# Fitting a nanobody to the strand and helix surface of a deaminase

The nanobody covers a patch near the C terminus of a deaminase from a Marinimicrobia bacterium, where beta strands lie beside a helix and its connecting loops. Hydrophobic side chains mingle here with acidic and basic ones. All structures and binding effects described are computed estimates, and none has been tested experimentally.

Target sequence: MTEKRNRVSWSEYFMNIAREVATRSTCDRKSVGAVIVRGKTILSTGYNGSIKGVEHCDDVGHEMENDHCVRTIHAEANAIVQAAKHGIRIEESEIYVTASPCYNCFKMIANSGINKIYFGEFYRDENVIELAKLLDIGLTDLSK

Starting nanobody: EVQLVESGGGLVQAGGSLRLSCVASGIDIERVIMAWYRQPPGNERDWVATIFKDVIDYADSVKGRFTVSRDNAKNTLYLQMNSLEPEDTATYYCWDQLDKIWGQGTLVTVSS

Predicted starting complex, target first:
Amino acid sequence: MTEKRNRVSWSEYFMNIAREVATRSTCDRKSVGAVIVRGKTILSTGYNGSIKGVEHCDDVGHEMENDHCVRTIHAEANAIVQAAKHGIRIEESEIYVTASPCYNCFKMIANSGINKIYFGEFYRDENVIELAKLLDIGLTDLSK
Amino acid sequence: EVQLVESGGGLVQAGGSLRLSCVASGIDIERVIMAWYRQPPGNERDWVATIFKDVIDYADSVKGRFTVSRDNAKNTLYLQMNSLEPEDTATYYCWDQLDKIWGQGTLVTVSS
């Protein structure tokens, strides 16, 4: 009798991909990855990092405001911008992000027409939760 | 398939209390946004309360009188309603925001 094979759920599958995307992050404070999906098809990916053509935080140090690095673009924003760059429609899609989005990234996700957010690590932001409720956007905590 | 089943409604006198239950299947309510809504007779559904993780928010009209809780082992959402007023008379609905699923509702009637 062979052992029954366990297939990961679709949500864990895409979160695992987001974690792998995060390994390319150029920010040594926190590695974040994002994957945008529709109908089980990956539409775009992004990781937090420096603007293309600018030195990485790992090479030159962080520029800090209110204890946050401001030299880099967040994974969610990069995934959305990459979709825009390549002409890929992301309305009515889902985003998997390794850390729950900050308020600014949440607003970009909402205005892009993404309507479901899955995250691997929860960082409480009451403004994000309130706006998700108001806009009827799904939030799912996939942490273990 | 997600299903939500509300229960615990009934007739209660003003000033009384009721606890509503919403038993969920097909979804883990601990991980998603869940909410309570109510529909007064002849009116639209009004938001009552929302819960996500340990963050709970209430409509001003029920704040301090209603309490949301959940039992994760039973996958059940609760609405404890205290100091009920005739204006609280409505059919109460459980809402799964991820899947956009309503329960069937449970009627609460508050008599003066």

Numbering runs sequentially along each chain, without an antibody scheme. The binder has 112 residues, so every residue numbered above that belongs to the target. Each candidate is made from the parent, the best design so far, and compared with it.

## L98Q

L98Q, in CDR3, is predicted to enhance affinity. The leucine rests against target K116, whereas glutamine hydrogen-bonds to Y118 and T140. Both target residues carry hydroxyls, so an amide plausibly makes better use of this part of the sheet. The candidate becomes the parent.

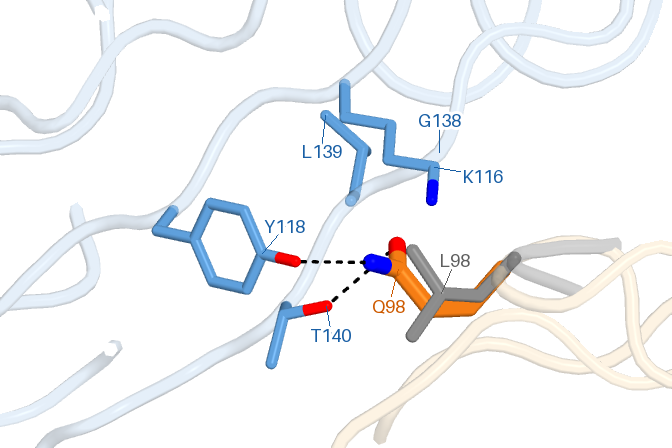
L98Q, with the old side chain in gray, the new one in orange, and target residues including K116, Y118 and T140 in blue. The close-ups each come from a single predicted structure, whose polar contacts are dashed; the text follows the consensus of the predictions, so the two can differ.

## I33L and F52M

Modelled with the target, the I33L and F52M candidate appears to be a stronger binder. In CDR1, L33 keeps the contact with target L139 and adds a main-chain hydrogen bond to it. In CDR2, M52 retains F119, I129 and L139 while trading F122 for T140. Elsewhere, binder Q97 gains I137, Q98 gains K116, and D57 loses its salt bridge to K133. Neither replacement can be credited alone, and both carry forward.

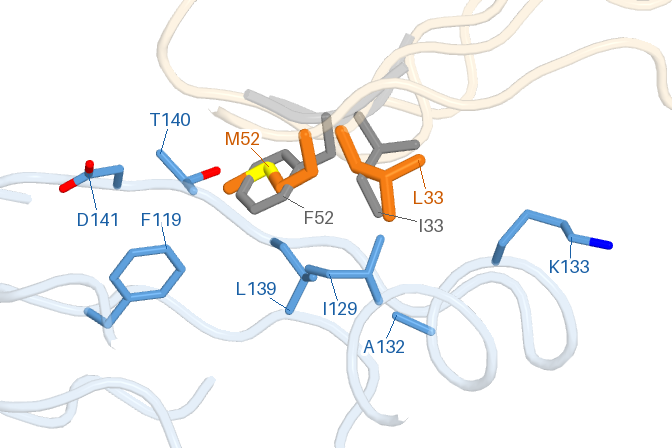
I33L and F52M among target residues including F119, I129, L139 and T140.

## D57L

With D57L, the models suggest, the nanobody may well bind more tightly. The CDR2 aspartate sits near E130 on the target helix, putting two negative charges together. Leucine lies against I129 and E130 instead, probably both relieving repulsion and covering some nonpolar surface. L57 is kept.

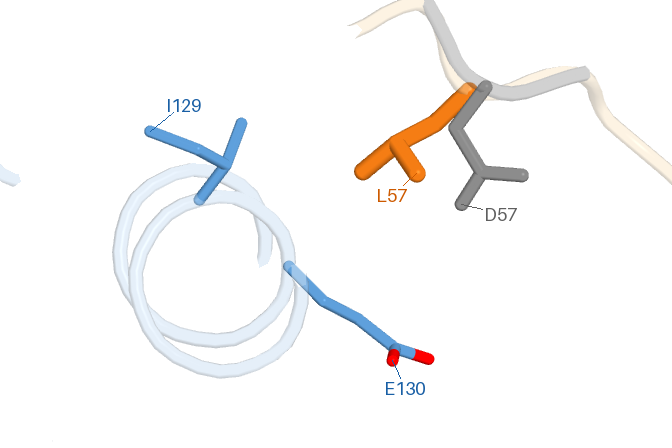
D57L beside target I129 and E130.

## K53F

When K53F enters the parent, predicted binding declines sharply. This CDR2 lysine lies against target F122 and D141 and forms a salt bridge with the latter. Phenylalanine touches both and reaches F119, but cannot pair with the carboxylate, and binder M52 loses I129. New contacts elsewhere, including a salt bridge from binder R31 to D141, apparently fail to compensate. K53 stays.

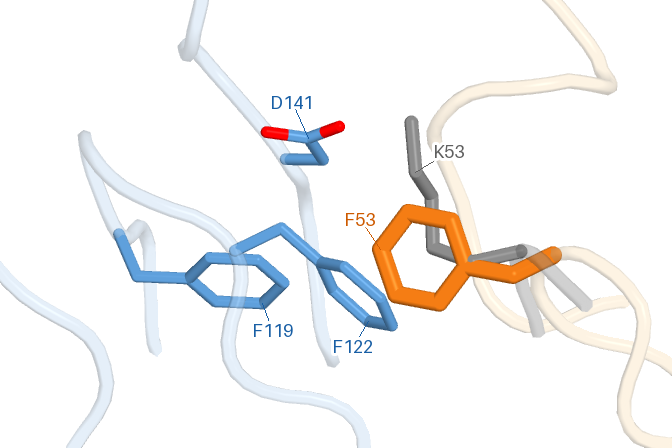
K53F with target F119, F122 and D141.

## L33Y

What L33Y does to predicted binding is reduce it. Tyrosine preserves leucine's contacts with L139 and extends to I129, A132 and K133, hydrogen-bonding to the K133 backbone. Meanwhile binder V32 loses T140, and V55 exchanges E126 for F122. The ring may be fitting in at its neighbours' expense, and the parent is retained.

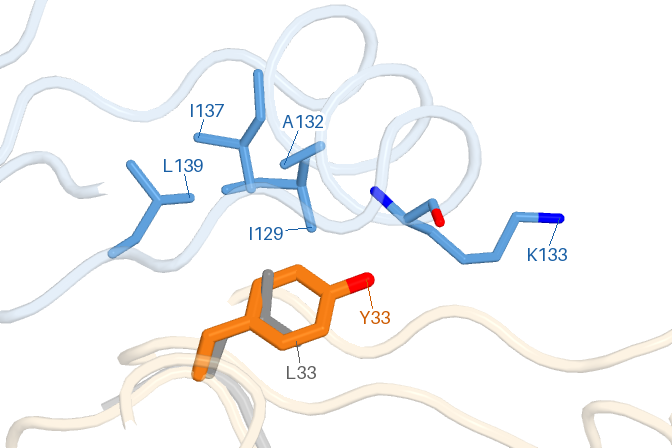
L33Y with target residues including I129, A132, K133 and L139.

## R31L

R31L, in CDR1, is computed to reduce affinity. Leucine keeps the main-chain pairing with target D141 and leans on that residue, but arginine's additional hydrogen bonds to the backbone of D141 and S143 disappear. A hydrocarbon side chain cannot supply them, which likely explains the loss. R31 remains.

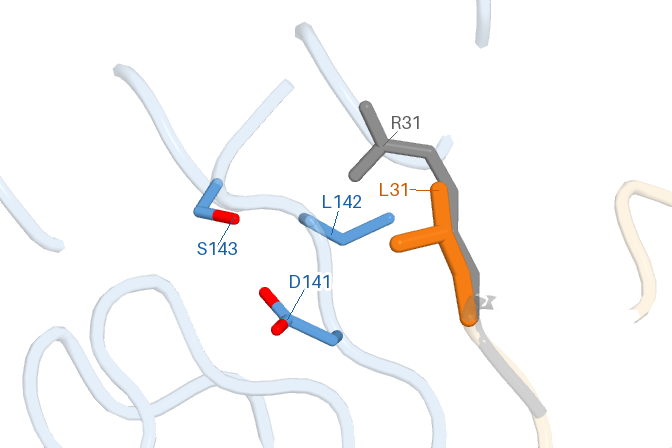
R31L alongside target D141, L142 and S143.

## V32S and L57A

The candidate carrying V32S and L57A looks a much weaker binder in the modelled complex. Valine in CDR1 sits against target T140, while serine only grazes L139 and T140. Alanine loses leucine's contact with I129 and scarcely reaches E130. Both replacements remove nonpolar bulk, though their shares of the damage cannot be separated. Neither is kept.

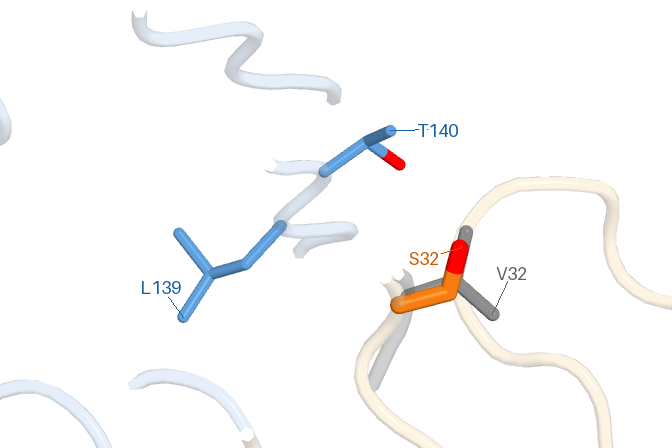
V32S next to target L139 and T140.

## L33R

With L33R, the nanobody is expected to bind far less tightly. The candidate cannot be placed reliably on the target, so its contacts are unknown. Leucine occupies a largely hydrophobic spot against L139, where a long, charged side chain would presumably be hard to accommodate. The parent stands.

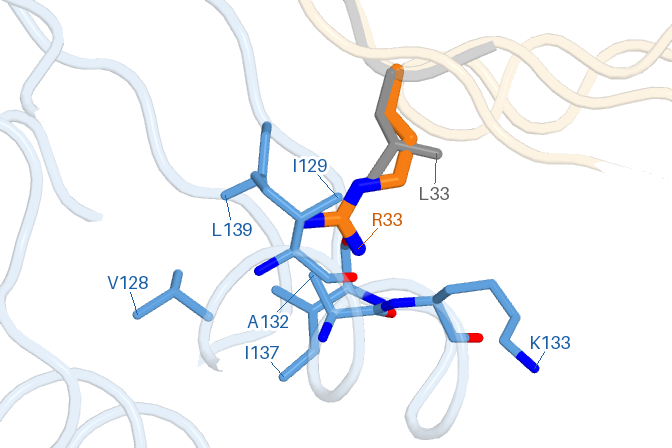
L33R laid onto the parent's pose, with target residues including I129, A132 and L139.

## R31Q and L57R

Introducing R31Q and L57R together makes predicted binding fall steeply. Q31 keeps only the main-chain pairing with D141, losing arginine's other hydrogen bonds. R57 gives up leucine's packing against I129 and E130 and merely brushes E126 and E130, forming no salt bridge despite their opposite charge. Either loss could matter, and the pair is dropped.

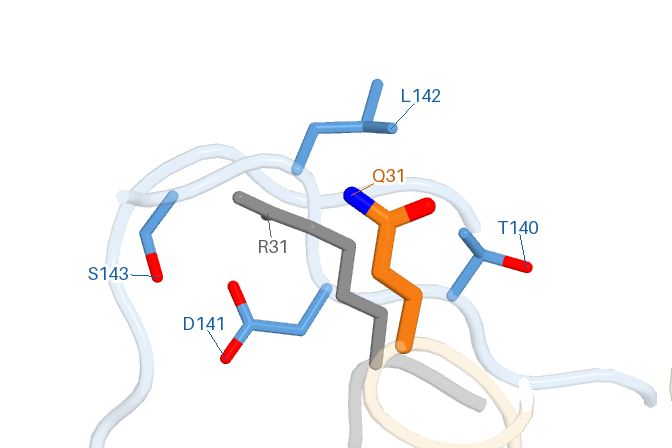
R31Q beside target T140, D141, L142 and S143.

## L33I and Q98V

The computed effect of L33I with Q98V is to improve binding. Isoleucine returns to position 33, this time with the main-chain bond to L139, and adds contact with G138. Valine gives up glutamine's hydrogen bonds to Y118, T140 and the L139 backbone, and settles against G138 and L139.

Both new residues are beta-branched, a shape that favors extended backbone and may fit well over a glycine, which has no side chain in the way. The gain belongs to the pair, and this candidate becomes the parent.

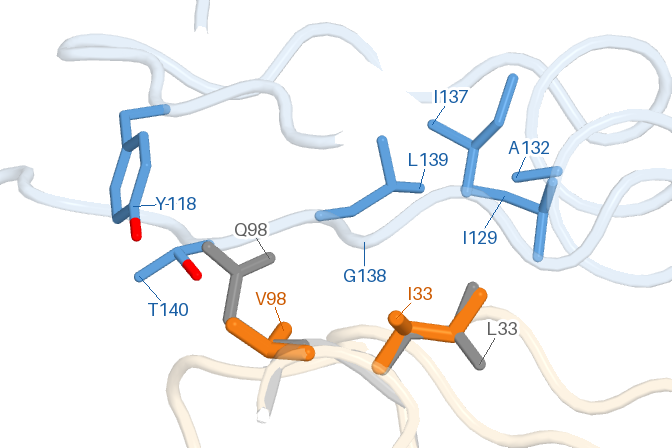
L33I and Q98V with target residues including Y118, G138, L139 and T140.

## I33T and K100A

I33T with K100A is predicted to reduce affinity greatly. Threonine hardly meets L139, losing both the G138 contact and the main-chain bond. In CDR3, lysine holds target D136 through packing, a salt bridge and a backbone hydrogen bond, while alanine makes no lasting contact. Binder Q97 and V98 also lose packing, suggesting that the two replacements together loosen this whole region. Both are discarded.

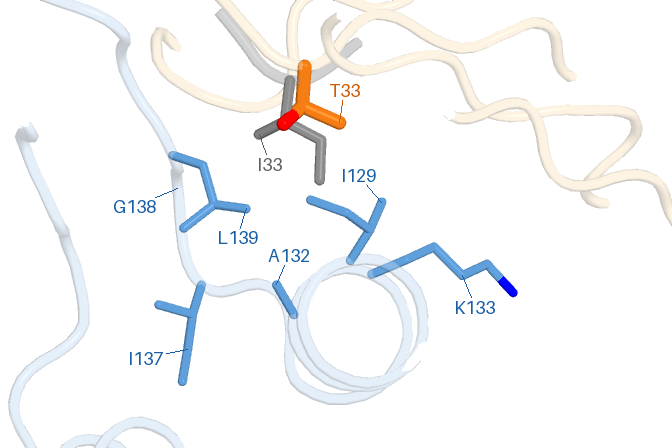
I33T near target residues including I137, G138 and L139.

## I33Y

Modelled in the complex, the I33Y candidate seems a weaker binder. Tyrosine gives up G138 and again reaches the helix, now hydrogen-bonding to the backbone of I129 and K133. Binder V32 again loses T140, V55 swaps E126 for F122, and T50 also loses K133. Similar behaviour in two parents suggests that the ring is too bulky here, whatever contacts it adds. I33 stays.

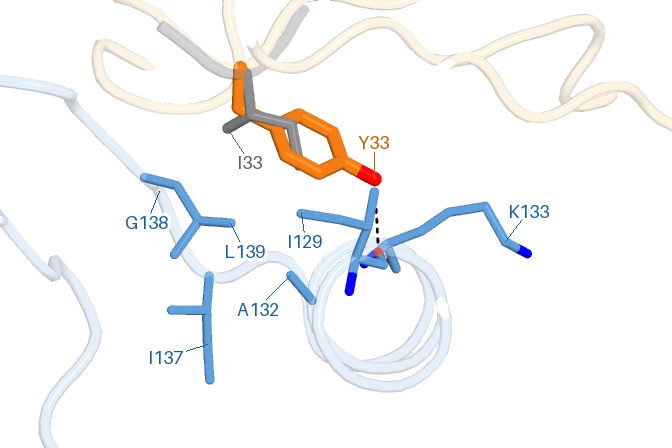
I33Y with target residues including I129, A132, K133 and L139.

## V98L

With V98L, the nanobody may well bind less tightly, according to the prediction. Leucine leaves G138 and L139 for K116, as in the starting design. Binder I33 loses G138 and its main-chain bond to L139, and M52 loses T140. One extra carbon thus seems to disturb the fit along the strand, and V98 is retained.

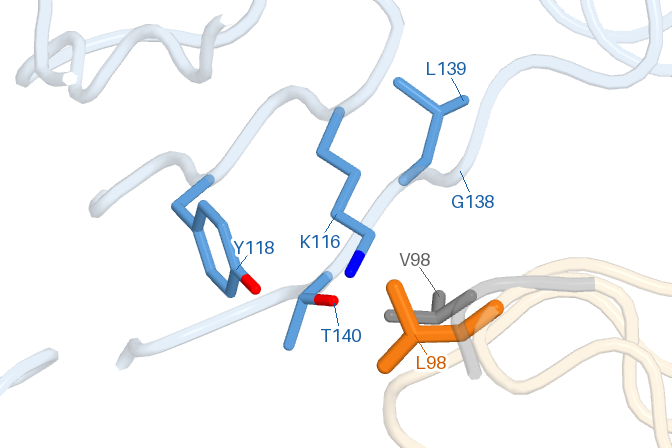
V98L among target K116, Y118, G138, L139 and T140.

## Q97E

When Q97E is introduced, modelled binding drops markedly. The CDR3 glutamine hydrogen-bonds to the backbone of target A132 and I137. Glutamate has nearly the same shape but lacks the amide donor, so it loses those bonds, and it brings a negative charge close to D136. Both effects probably contribute, and Q97 remains.

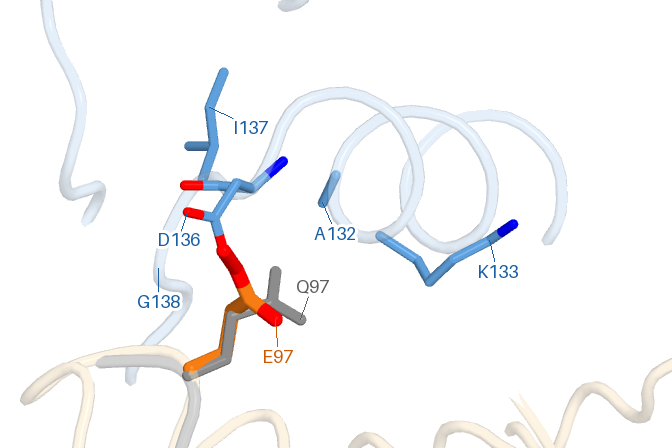
Q97E with target residues including A132, D136 and I137.

## M52F

M52F does essentially nothing to predicted binding. Phenylalanine keeps methionine's contacts with F119, I129, L139 and T140 and adds F122 without evident benefit. This hydrophobic patch seems to accept either side chain, a reason for caution in crediting F52M for the earlier gain. The parent keeps M52.

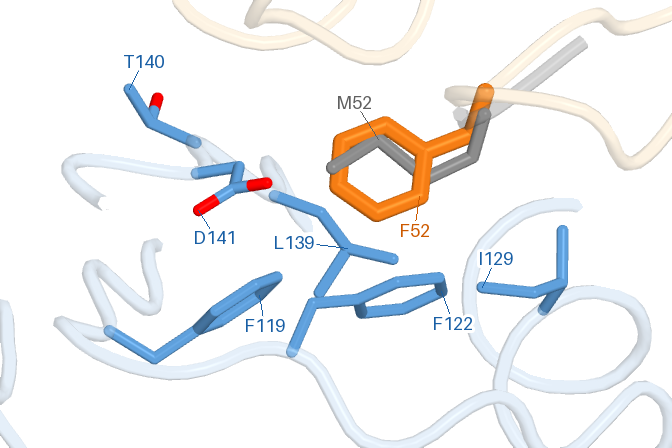
M52F among target residues including F119, F122, I129 and L139.

## L57K

L57K comes out as affinity-reducing in the prediction. Lysine touches E130 without forming a salt bridge and loses I129. Some neighbours gain contacts, including a hydrogen bond from binder T50 to K133, but V32 loses T140, and I33 loses G138 and its bond to L139. Nonpolar packing appears to serve position 57 better than a complementary charge, so L57 stays.

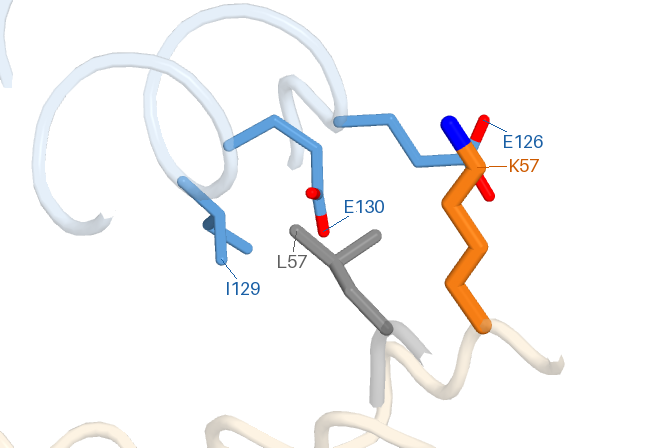
L57K beside target E126, I129 and E130.

## What this target wants from a binder

The best design is the candidate made by L33I and Q98V. It differs from the start by F52M, D57L and L98V, is predicted to bind far better, and has a confidently modelled interface.

Final nanobody: EVQLVESGGGLVQAGGSLRLSCVASGIDIERVIMAWYRQPPGNERDWVATIMKDVILYADSVKGRFTVSRDNAKNTLYLQMNSLEPEDTATYYCWDQVDKIWGQGTLVTVSS

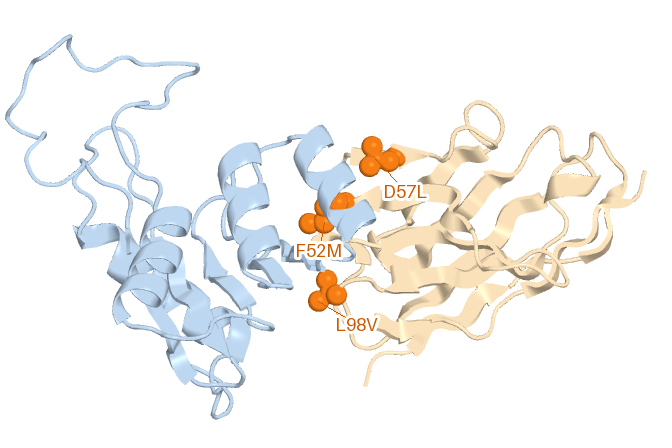
The whole final complex, with the target in pale blue, the binder in pale orange, and side chains that differ from the start as orange spheres.

The predictions favor a close fit along the target strand from G138 to D141, with main-chain hydrogen bonds from binder positions 31 and 33 and compact aliphatic side chains at 32, 33 and 98. Position 52 takes methionine or phenylalanine against F119, I129 and L139, and leucine suits position 57 on the helix.

Around this core, the models favor specific polar partners: R31 and Q97 bonding to target backbone, K53 pairing with D141, and K100 with D136, although K100 is never replaced alone. Binder D54 pairs with R124, and W47, T50 and V55 lie against the helix, but these positions are not varied.

The predictions argue against tyrosine or arginine at 33, leucine at 31 or 98, phenylalanine at 53, a charge at 57 and an acid at 97. Small polar residues at 32 and 33 also fare badly, though only tried in paired replacements. On this surface, a larger side chain's extra contacts seem worth little when they unsettle those its neighbours already make.